Designing a minibinder against methionine sulfoxide reductase MsrA

A tryptophan is the landmark of this site on peptide methionine sulfoxide reductase MsrA. Its broad indole ring lies near a cysteine and several tyrosines, on a surface that offers both aromatic faces and hydrogen-bonding groups.

The target sequence is: MEQGKFTGAGLETIILGGGCFWCTEAVFVQVRGITDVESGYSNGHVNKPTYEQVCTGTTGHNEVVKLVYDPAQISLRAILEIFFVIHDPTTLNRQGNDSGTQYRSGIYYSTPEQKQMAEDIVRELNDQKLFGKPVVTEVLPVANYSAAEEYHQDFFEKNPNQGYCMAVAGPKVAKFRKTFSEYAKA

The starting binder, 70 residues long, is: QMSVNEIAKFAERLGPQPLAVAQYLVDKGDKKFLDEFRNASKEQQERLLKLLKKYGFDDAYDKLKAIADQ

Modelled complex:
């Protein structure tokens, strides 16, 4: 069992929830230094839930992406800066028009160093009042992660002209590319 | 696979992501989903169509509306 610290030769893993995982995935697949992005469910009590089960609001699971990254190419701080730019971390159990506990803001760490970085960034954001409201992002150890169904993987890439992708995911990708052009893949 | 009625029910509570699943199933021509929609009551068909229109899923709306009008 490998949870971040022991994946690949020097690669690390972090799990992030920032609303619909199609949106978060759409951004992070375009980030240099991210070597794998998987959409999934995490930190609920039901083992390996289906999308339908998660939609009930009873599993405790968040929609997340599991990111595998090369710290020689991109730091965790940079990843978390991107994360906080592309979603609203001030709305409890909601992201835009998506309402439910599966759309909450969350950072699920595997190491004490990741925990400390996440806590530091949240503190910095609140101290600087950057969002004008408190950041409600939960910072917890990763627990009970499982991959989402295959049809959820690479959803934006496979369906770029689908209405939700154009209205919700696309603008987040555009914001990423404008704000973090130095990290955008060619 | 979520049913026509489940998609509508979840979308009413959660927002548009479940409707994007409906769009995906329509786009791939999923026979089970399309047959289920075809055989659904008029009330069930209209429930989903209204949500698709409300959230701007125009392509799925047009395709399913055509089935409902048959």
């Amino acid at each position: 069992m490998e949870q971040g610290k022991f994946t690949g030769a020097g690669l690390e893993t972090i799990i992030l929830g920032g609303g619909c995982f199609w949106c978060t995935e759409a951004v992070f697949v375009q980030v240099r230094g991210i070597t794998d992005v998987e959409s999934g469910y995490s930190n609920g009590h039901v083992n390996k839930p289906t999308y339908e089960q998660v939609c009930t609001g009873t599993t405790g699971h968040n929609e997340v992406v599991k990111l595998v990254y090369d710290p020689a190419q991109i730091s965790l701080r940079a990843i978390l800066e991107i994360f906080f730019v592309i979603h609203d971390p001030t709305t409890l159990n909601r992201q835009g028009n998506d309402s439910g506990t599966q759309y909450r803001s969350g950072i699920y760490y595997s190491t004490p160093e990741q925990k400390q970085m996440a806590e530091d960034i949240v503190r910095e954001l609140n101290d600087q009042k950057l969002f004008g409201k408190p950041v409600v992002t939960e910072v917890l150890p990763v627990a009970n992660y499982s991959a989402a169904e295959e049809y959820h993987q690479d959803f934006f890439e496979k369906n770029p002209n689908q209405g939700y992708c154009m209205a919700v995911a696309g603008p987040k990708v555009a914001k990423f590319r404008k704000t973090f052009s130095e990290y955008a893949k060619a | 696979q979520m049913s026509v009625n489940e998609i509508a029910k979840f979308a009413e509570r959660l927002g548009p992501q479940p409707l994007a699943v409906a769009q995906y199933l329509v786009d791939k021509g999923d026979k089970k989903f399309l047959d289920e929609f075809r055989n659904a009551s008029k009330e069930q068909q209209e429930r989903l169509l209204k949500l698709l229109k409300k959230y701007g899923f125009d392509d799925a709306y047009d395709k399913l509306k055509a089935i409902a009008d048959q």

At the start, the binder's second helix lies across the target's W22, touching it with Q17, A20 and V21. Its first helix runs past the target's C55 and T56, and its M2 rests against the target's Y51 and E52. Each variant is made from, and compared with, the best design so far, called the template. All structures and effects described here are predictions from a model, and none has been checked by experiment.

R13E, in the binder's first helix, is predicted to strengthen binding. The arginine donates hydrogen bonds to the backbone of the target's C55 and T56, whereas the glutamate only grazes the target's S99. Elsewhere, binder M2 gains contact with target C55, and binder Y55 forms a backbone hydrogen bond to target Q162. The benefit may therefore come from a small change in how the binder sits. This variant becomes the template.

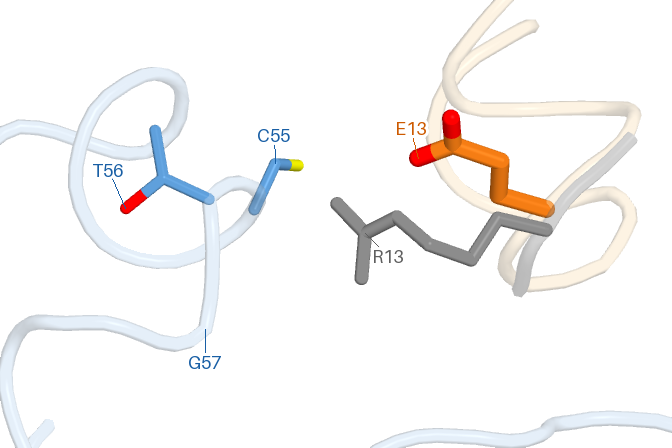
R13E near target C55, T56 and G57, with the old side chain in gray, the new one in orange and the target's residues in blue. These views use one predicted model apiece and draw its polar contacts as dashes; the description keeps to bonds found in a majority of the models.

F10Y and E13Q, made together in the first helix, are predicted to be beneficial. The tyrosine lies against target C55 and T56 as the phenylalanine does, and the glutamine, like the glutamate, hardly reaches target S99. A hydroxyl is added and a charge removed, but the contacts do not explain the gain, and neither substitution can be credited alone. Both are carried into the template.

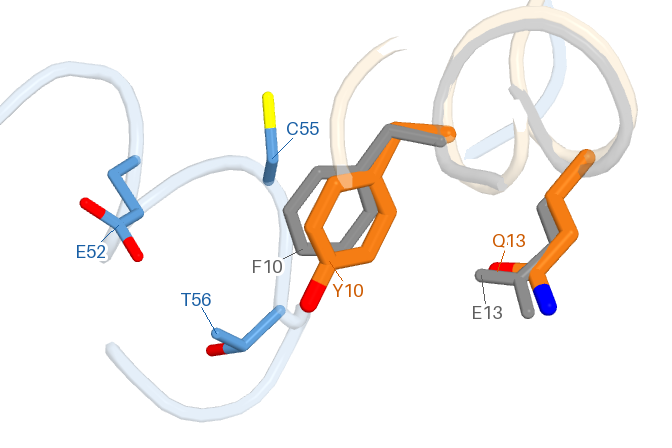
F10Y and E13Q, with target E52, C55 and T56.

Y10W is computed to be strongly unfavorable. The tryptophan still meets target C55 and T56, but binder M2 loses its contact with C55 and binder Q17 its hydrogen bond to target Y51. The larger ring plausibly shifts the binder enough to disturb these interactions. The template keeps Y10.

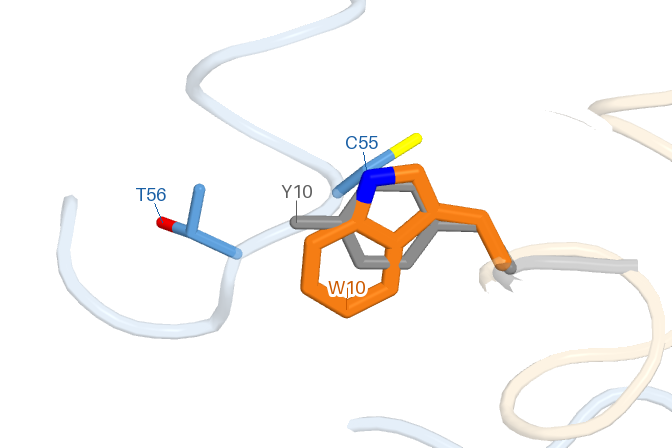
Y10W beside target C55 and T56.

P18L, in the second helix, is predicted to weaken binding greatly. The proline only brushes target Y51 and C55, yet with leucine the binder cannot be placed reliably on the target. Proline restricts the backbone and often suits the first turn of a helix, so its role here may be structural.

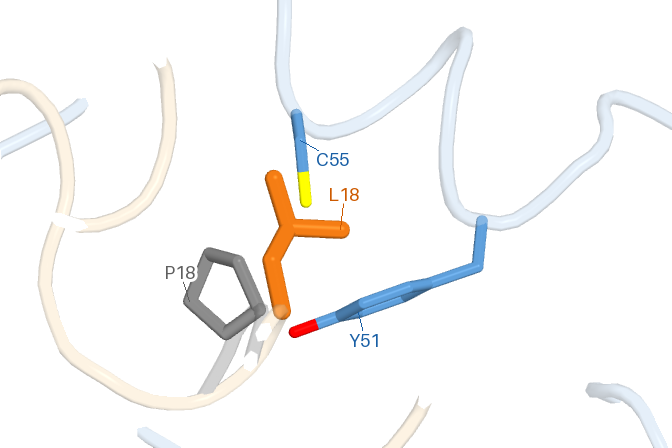
P18L with target Y51 and C55.

Further along that helix, Q23H is predicted to impair binding severely. The template's glutamine hydrogen-bonds to target N159. Histidine keeps that bond and adds contact with target Q162, while binder M2 parts from target C55. The stiffer ring may alter the binder's seating, and the added contact evidently does not compensate.

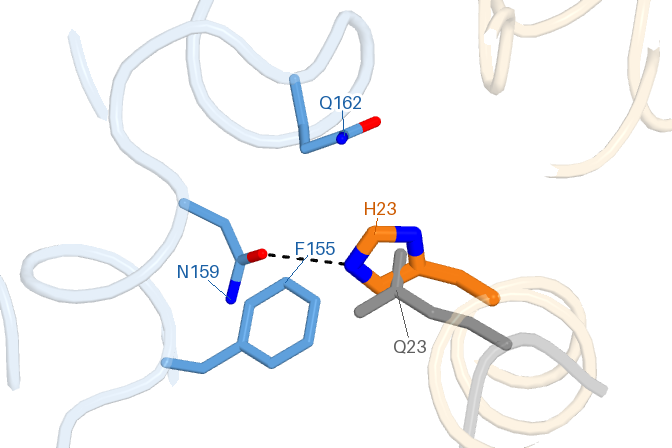
Q23H among target F155, N159 and Q162.

P18F is predicted to be highly deleterious. The proline's light touch on target Y51 and C55 gives way to a complex with no dependable arrangement. As with leucine, either the added bulk or the lost backbone constraint could be responsible.

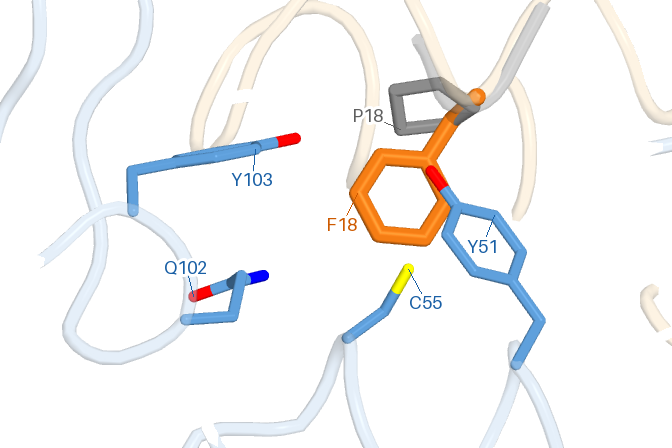
P18F laid onto the earlier design's pose, with target Y51, C55, Q102 and Y103.

Combining Y10V in the first helix with Y24I in the second is computed to be very unfavorable. In the template, Y10 covers target C55 and T56, and Y24 leans on target Y151. The variant has no convincing bound position. Both new side chains are smaller and branch close to the backbone, so they may fall short of surfaces the rings reach, though their effects cannot be separated.

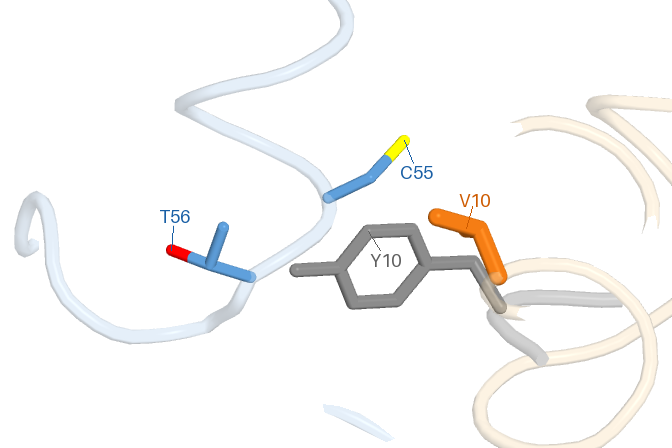
Y10V next to target C55 and T56.

E6K in the first helix, together with F57Y in a loop, is predicted to weaken binding sharply. Binder E6 sits near the like-charged target E52, and binder F57 touches target Q162 in the template. Lysine might be expected to relieve the repulsion, and tyrosine adds only a hydroxyl, yet the binder's placement becomes uncertain. The contacts do not reveal which change is responsible.

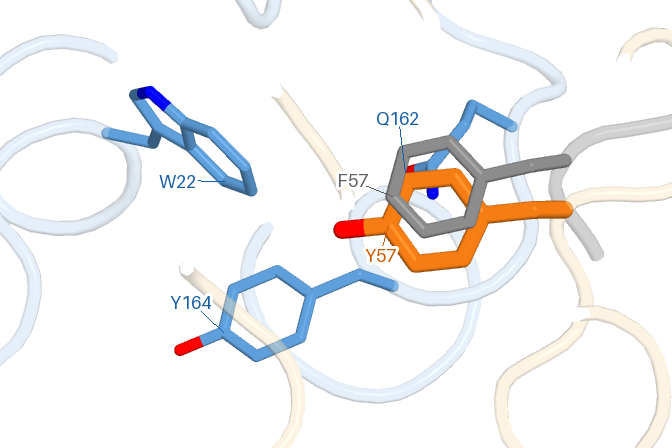
F57Y with target W22, Q162 and Y164.

The pair Y10L and P18A is predicted to be strongly deleterious. It removes the ring lying on target C55 and T56 and the proline near target Y51, and no reliable complex emerges. Alanine is small, so crowding at binder position 18 is an unlikely cause here, but the loss of the tyrosine could account for the result by itself.

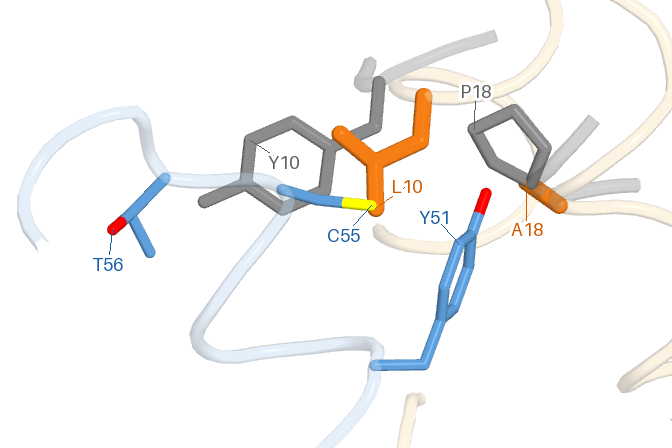
Y10L and P18A, with target Y51, C55 and T56.

At the start of the second helix, P16W is predicted to impair binding greatly. The compact proline rests against target Y164, whereas the tryptophan variant has no well-defined position. The indole may be too large for this spot, or the helix may depend on proline to begin properly.

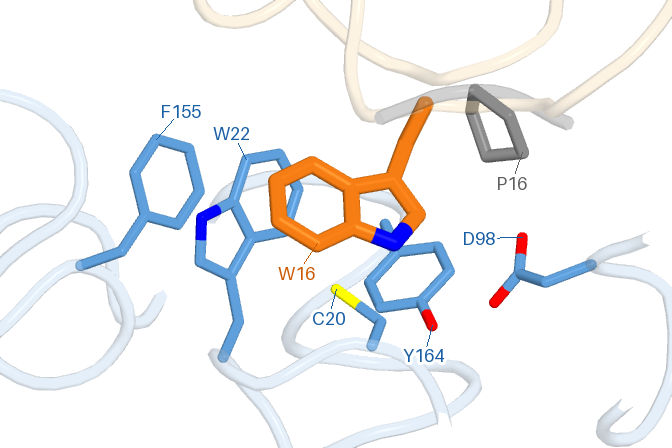
P16W laid onto the earlier design's pose, with target C20, W22, D98, F155 and Y164.

Y10K with Q17G is computed to be highly unfavorable. In the template, Q17 nestles among target C20, W22, Y51 and H152 and hydrogen-bonds to target Y51, E63 and Y103. Its amide can both donate and accept, which suits this mixture of hydroxyl and carboxylate partners. Glycine removes that side chain, while lysine puts a flexible, charged group where Y10 meets target C55 and T56. The binder no longer docks convincingly, and either substitution could contribute.

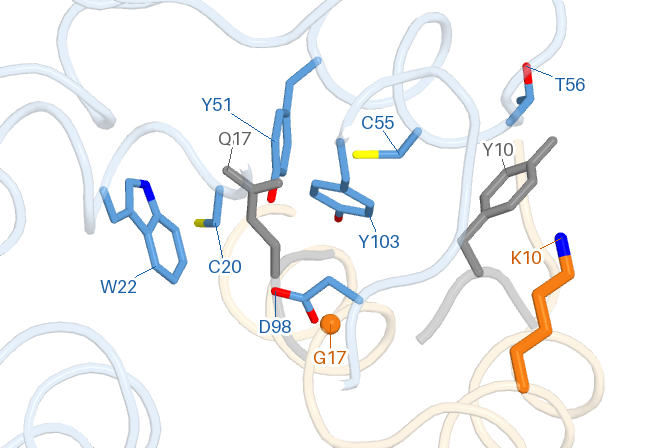
Q17G and Y10K, with target C20, W22, Y51, C55, T56, D98 and Y103.

M2E, in the binder's N-terminal loop, is predicted to weaken binding by a wide margin. Methionine lies along target Y51, E52 and C55 and makes a backbone hydrogen bond to E52. With glutamate, no trustworthy arrangement is found. A likely reason is that a nonpolar contact is exchanged for a negative charge beside the target's own glutamate.

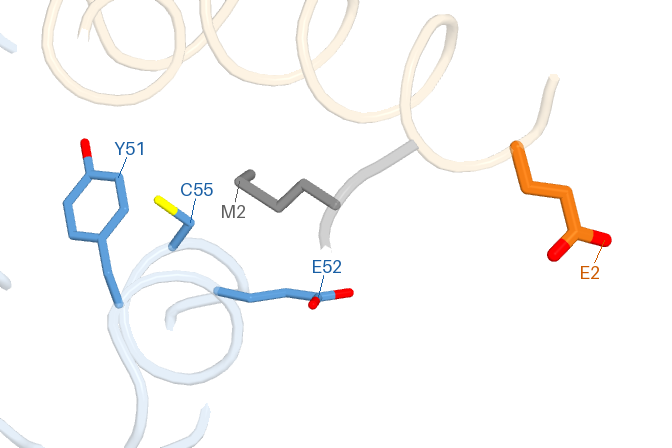
M2E laid onto the earlier design's pose, with target Y51, E52 and C55.

F57L is predicted to be markedly deleterious. The leucine touches target G163 instead of Q162, and the interface rearranges. Binder P16 gains target N97 and D98, and binder Q17 gains a backbone hydrogen bond to D98. Meanwhile, binder M2, Q17 and A20 lose target C55, H152 and F155, respectively. The phenylalanine thus seems to influence the fit well beyond its own loop.

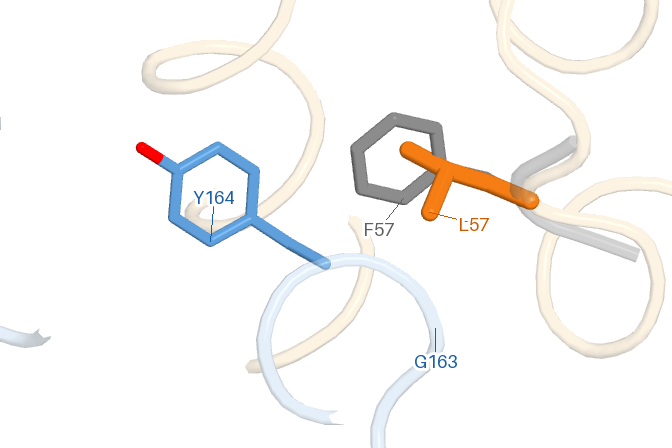
F57L with target G163 and Y164, the old binder laid onto the new pose.

E6S is computed to be very unfavorable. Serine removes the like charge near target E52 and scarcely touches that residue, but binder M2 loses target C55 and binder Y10 loses target T56. Serine favors helices less than glutamate does, which may unsettle this region. An apparent repulsion is not always worth removing.

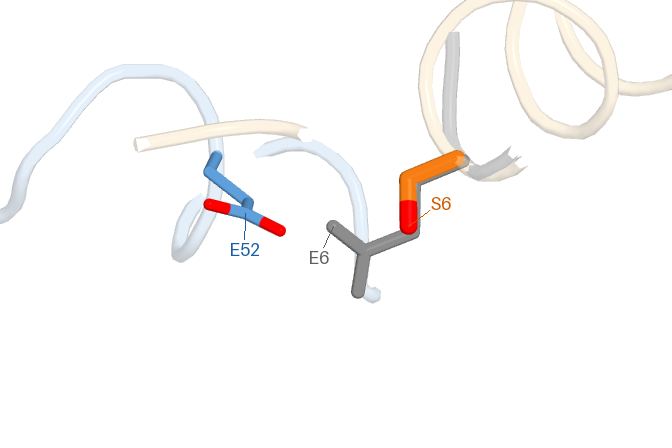
E6S beside target E52.

Together, L14N in the first helix and Q17G are predicted to impair binding severely. Asparagine keeps the main-chain hydrogen bond with target S99 and adds a side-chain bond to its backbone, but gives up leucine's contact with target C55. Glycine replaces the glutamine's network with just a backbone hydrogen bond to target Y51. Binder P18, A20 and V21 gain target C55, Y51 and E52, respectively, while binder Y10 loses C55, A20 loses target F155, and Q23 loses its bond to target N159. Both variants containing Q17G fare poorly, which suggests that the glutamine matters, although neither isolates it.

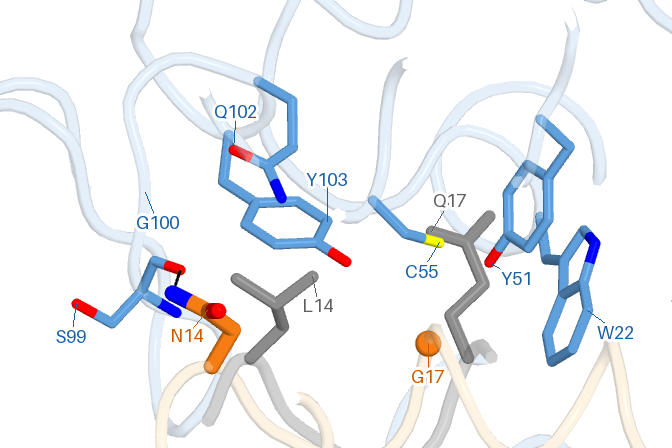
Q17G and L14N, with target W22, Y51, C55, S99, G100, Q102 and Y103.

Q23R is predicted to weaken binding substantially. Arginine preserves the hydrogen bond to target N159, but binder M2 loses target C55, binder Q17 loses target H152, and binder Y55 loses its backbone bond to target Q162. As with histidine, a bulkier side chain appears to keep the local bond at the expense of the wider fit.

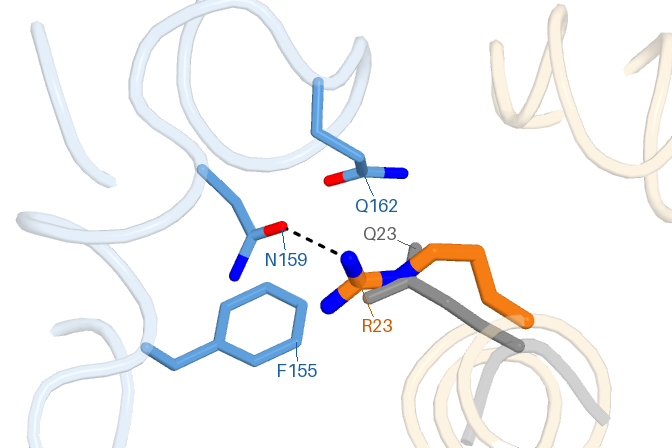
Q23R among target F155, N159 and Q162.

The loop substitutions G15K and F57G are jointly predicted to be highly deleterious. Binder G15, between the first two helices, skims target N97 and D98, and binder F57 contacts target Q162. The variant cannot be positioned with any certainty. The turn may need glycine's backbone freedom, or the missing ring may be explanation enough.

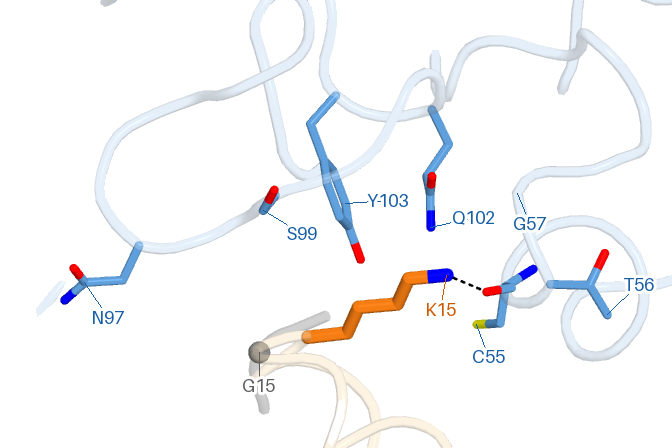
G15K with target C55, T56, G57, N97, S99, Q102 and Y103.

F57S is computed to be strongly unfavorable. A small polar group replaces the ring that meets target Q162, and the bound arrangement becomes unreliable. Since leucine also fares badly here, the size and shape of phenylalanine probably matter as well as its nonpolar character.

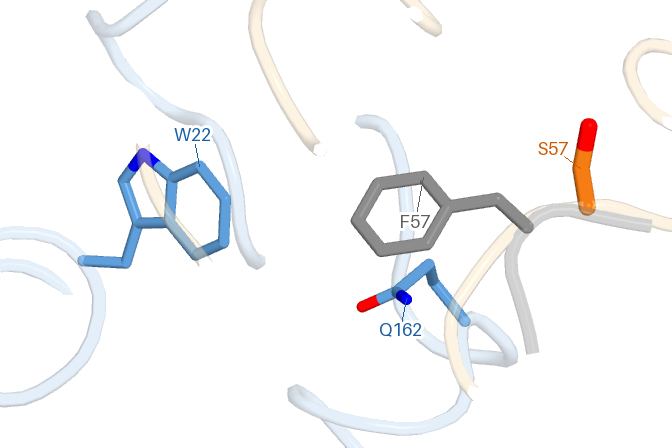
F57S laid onto the earlier design's pose, with target W22 and Q162.

The best design is the template produced by R13E followed by F10Y and E13Q. Its net changes, F10Y and R13Q, are together predicted to improve binding greatly over the start, and its interface is modelled with confidence.

Its sequence is: QMSVNEIAKYAEQLGPQPLAVAQYLVDKGDKKFLDEFRNASKEQQERLLKLLKKYGFDDAYDKLKAIADQ

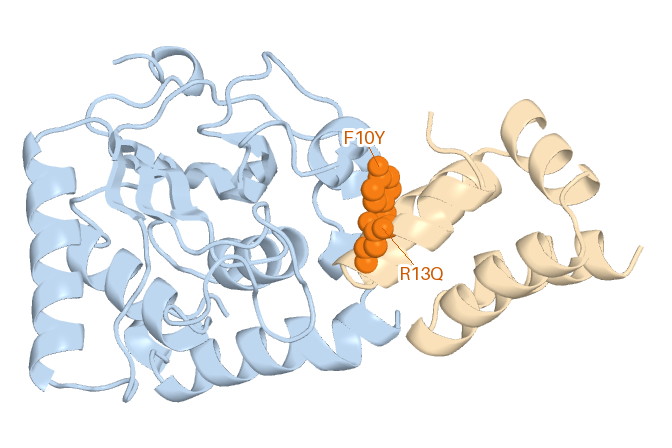
The whole final complex, with the target in pale blue, the binder in pale orange and the side chains that differ from the start as orange spheres.

The predictions favor a binder that places a glutamine, Q17, beside the target's W22, where it can hydrogen-bond to target Y51, E63 and Y103. Around it, the binder's compact P16, A20 and V21 fit against the target's aromatic rings, while its Q23 reaches target N159 and its Y24 meets target Y151. The patch around target C55 is best served by nonpolar surface from binder M2, Y10 and L14, with a single aromatic ring at position 10 and glutamine or glutamate preferred to arginine at 13. At the target's Q162 and G163, the favored arrangement combines backbone hydrogen bonds from binder Y55 and G56 with phenylalanine at 57.

In the binder, the predictions argue against bulky replacements for P16 or P18, tryptophan at 10, glutamate at 2, serine at 6, histidine or arginine at 23, and smaller side chains at 57. They also favor judging each substitution across the whole interface, since several unfavorable variants keep their local contacts while binder M2 slips away from target C55.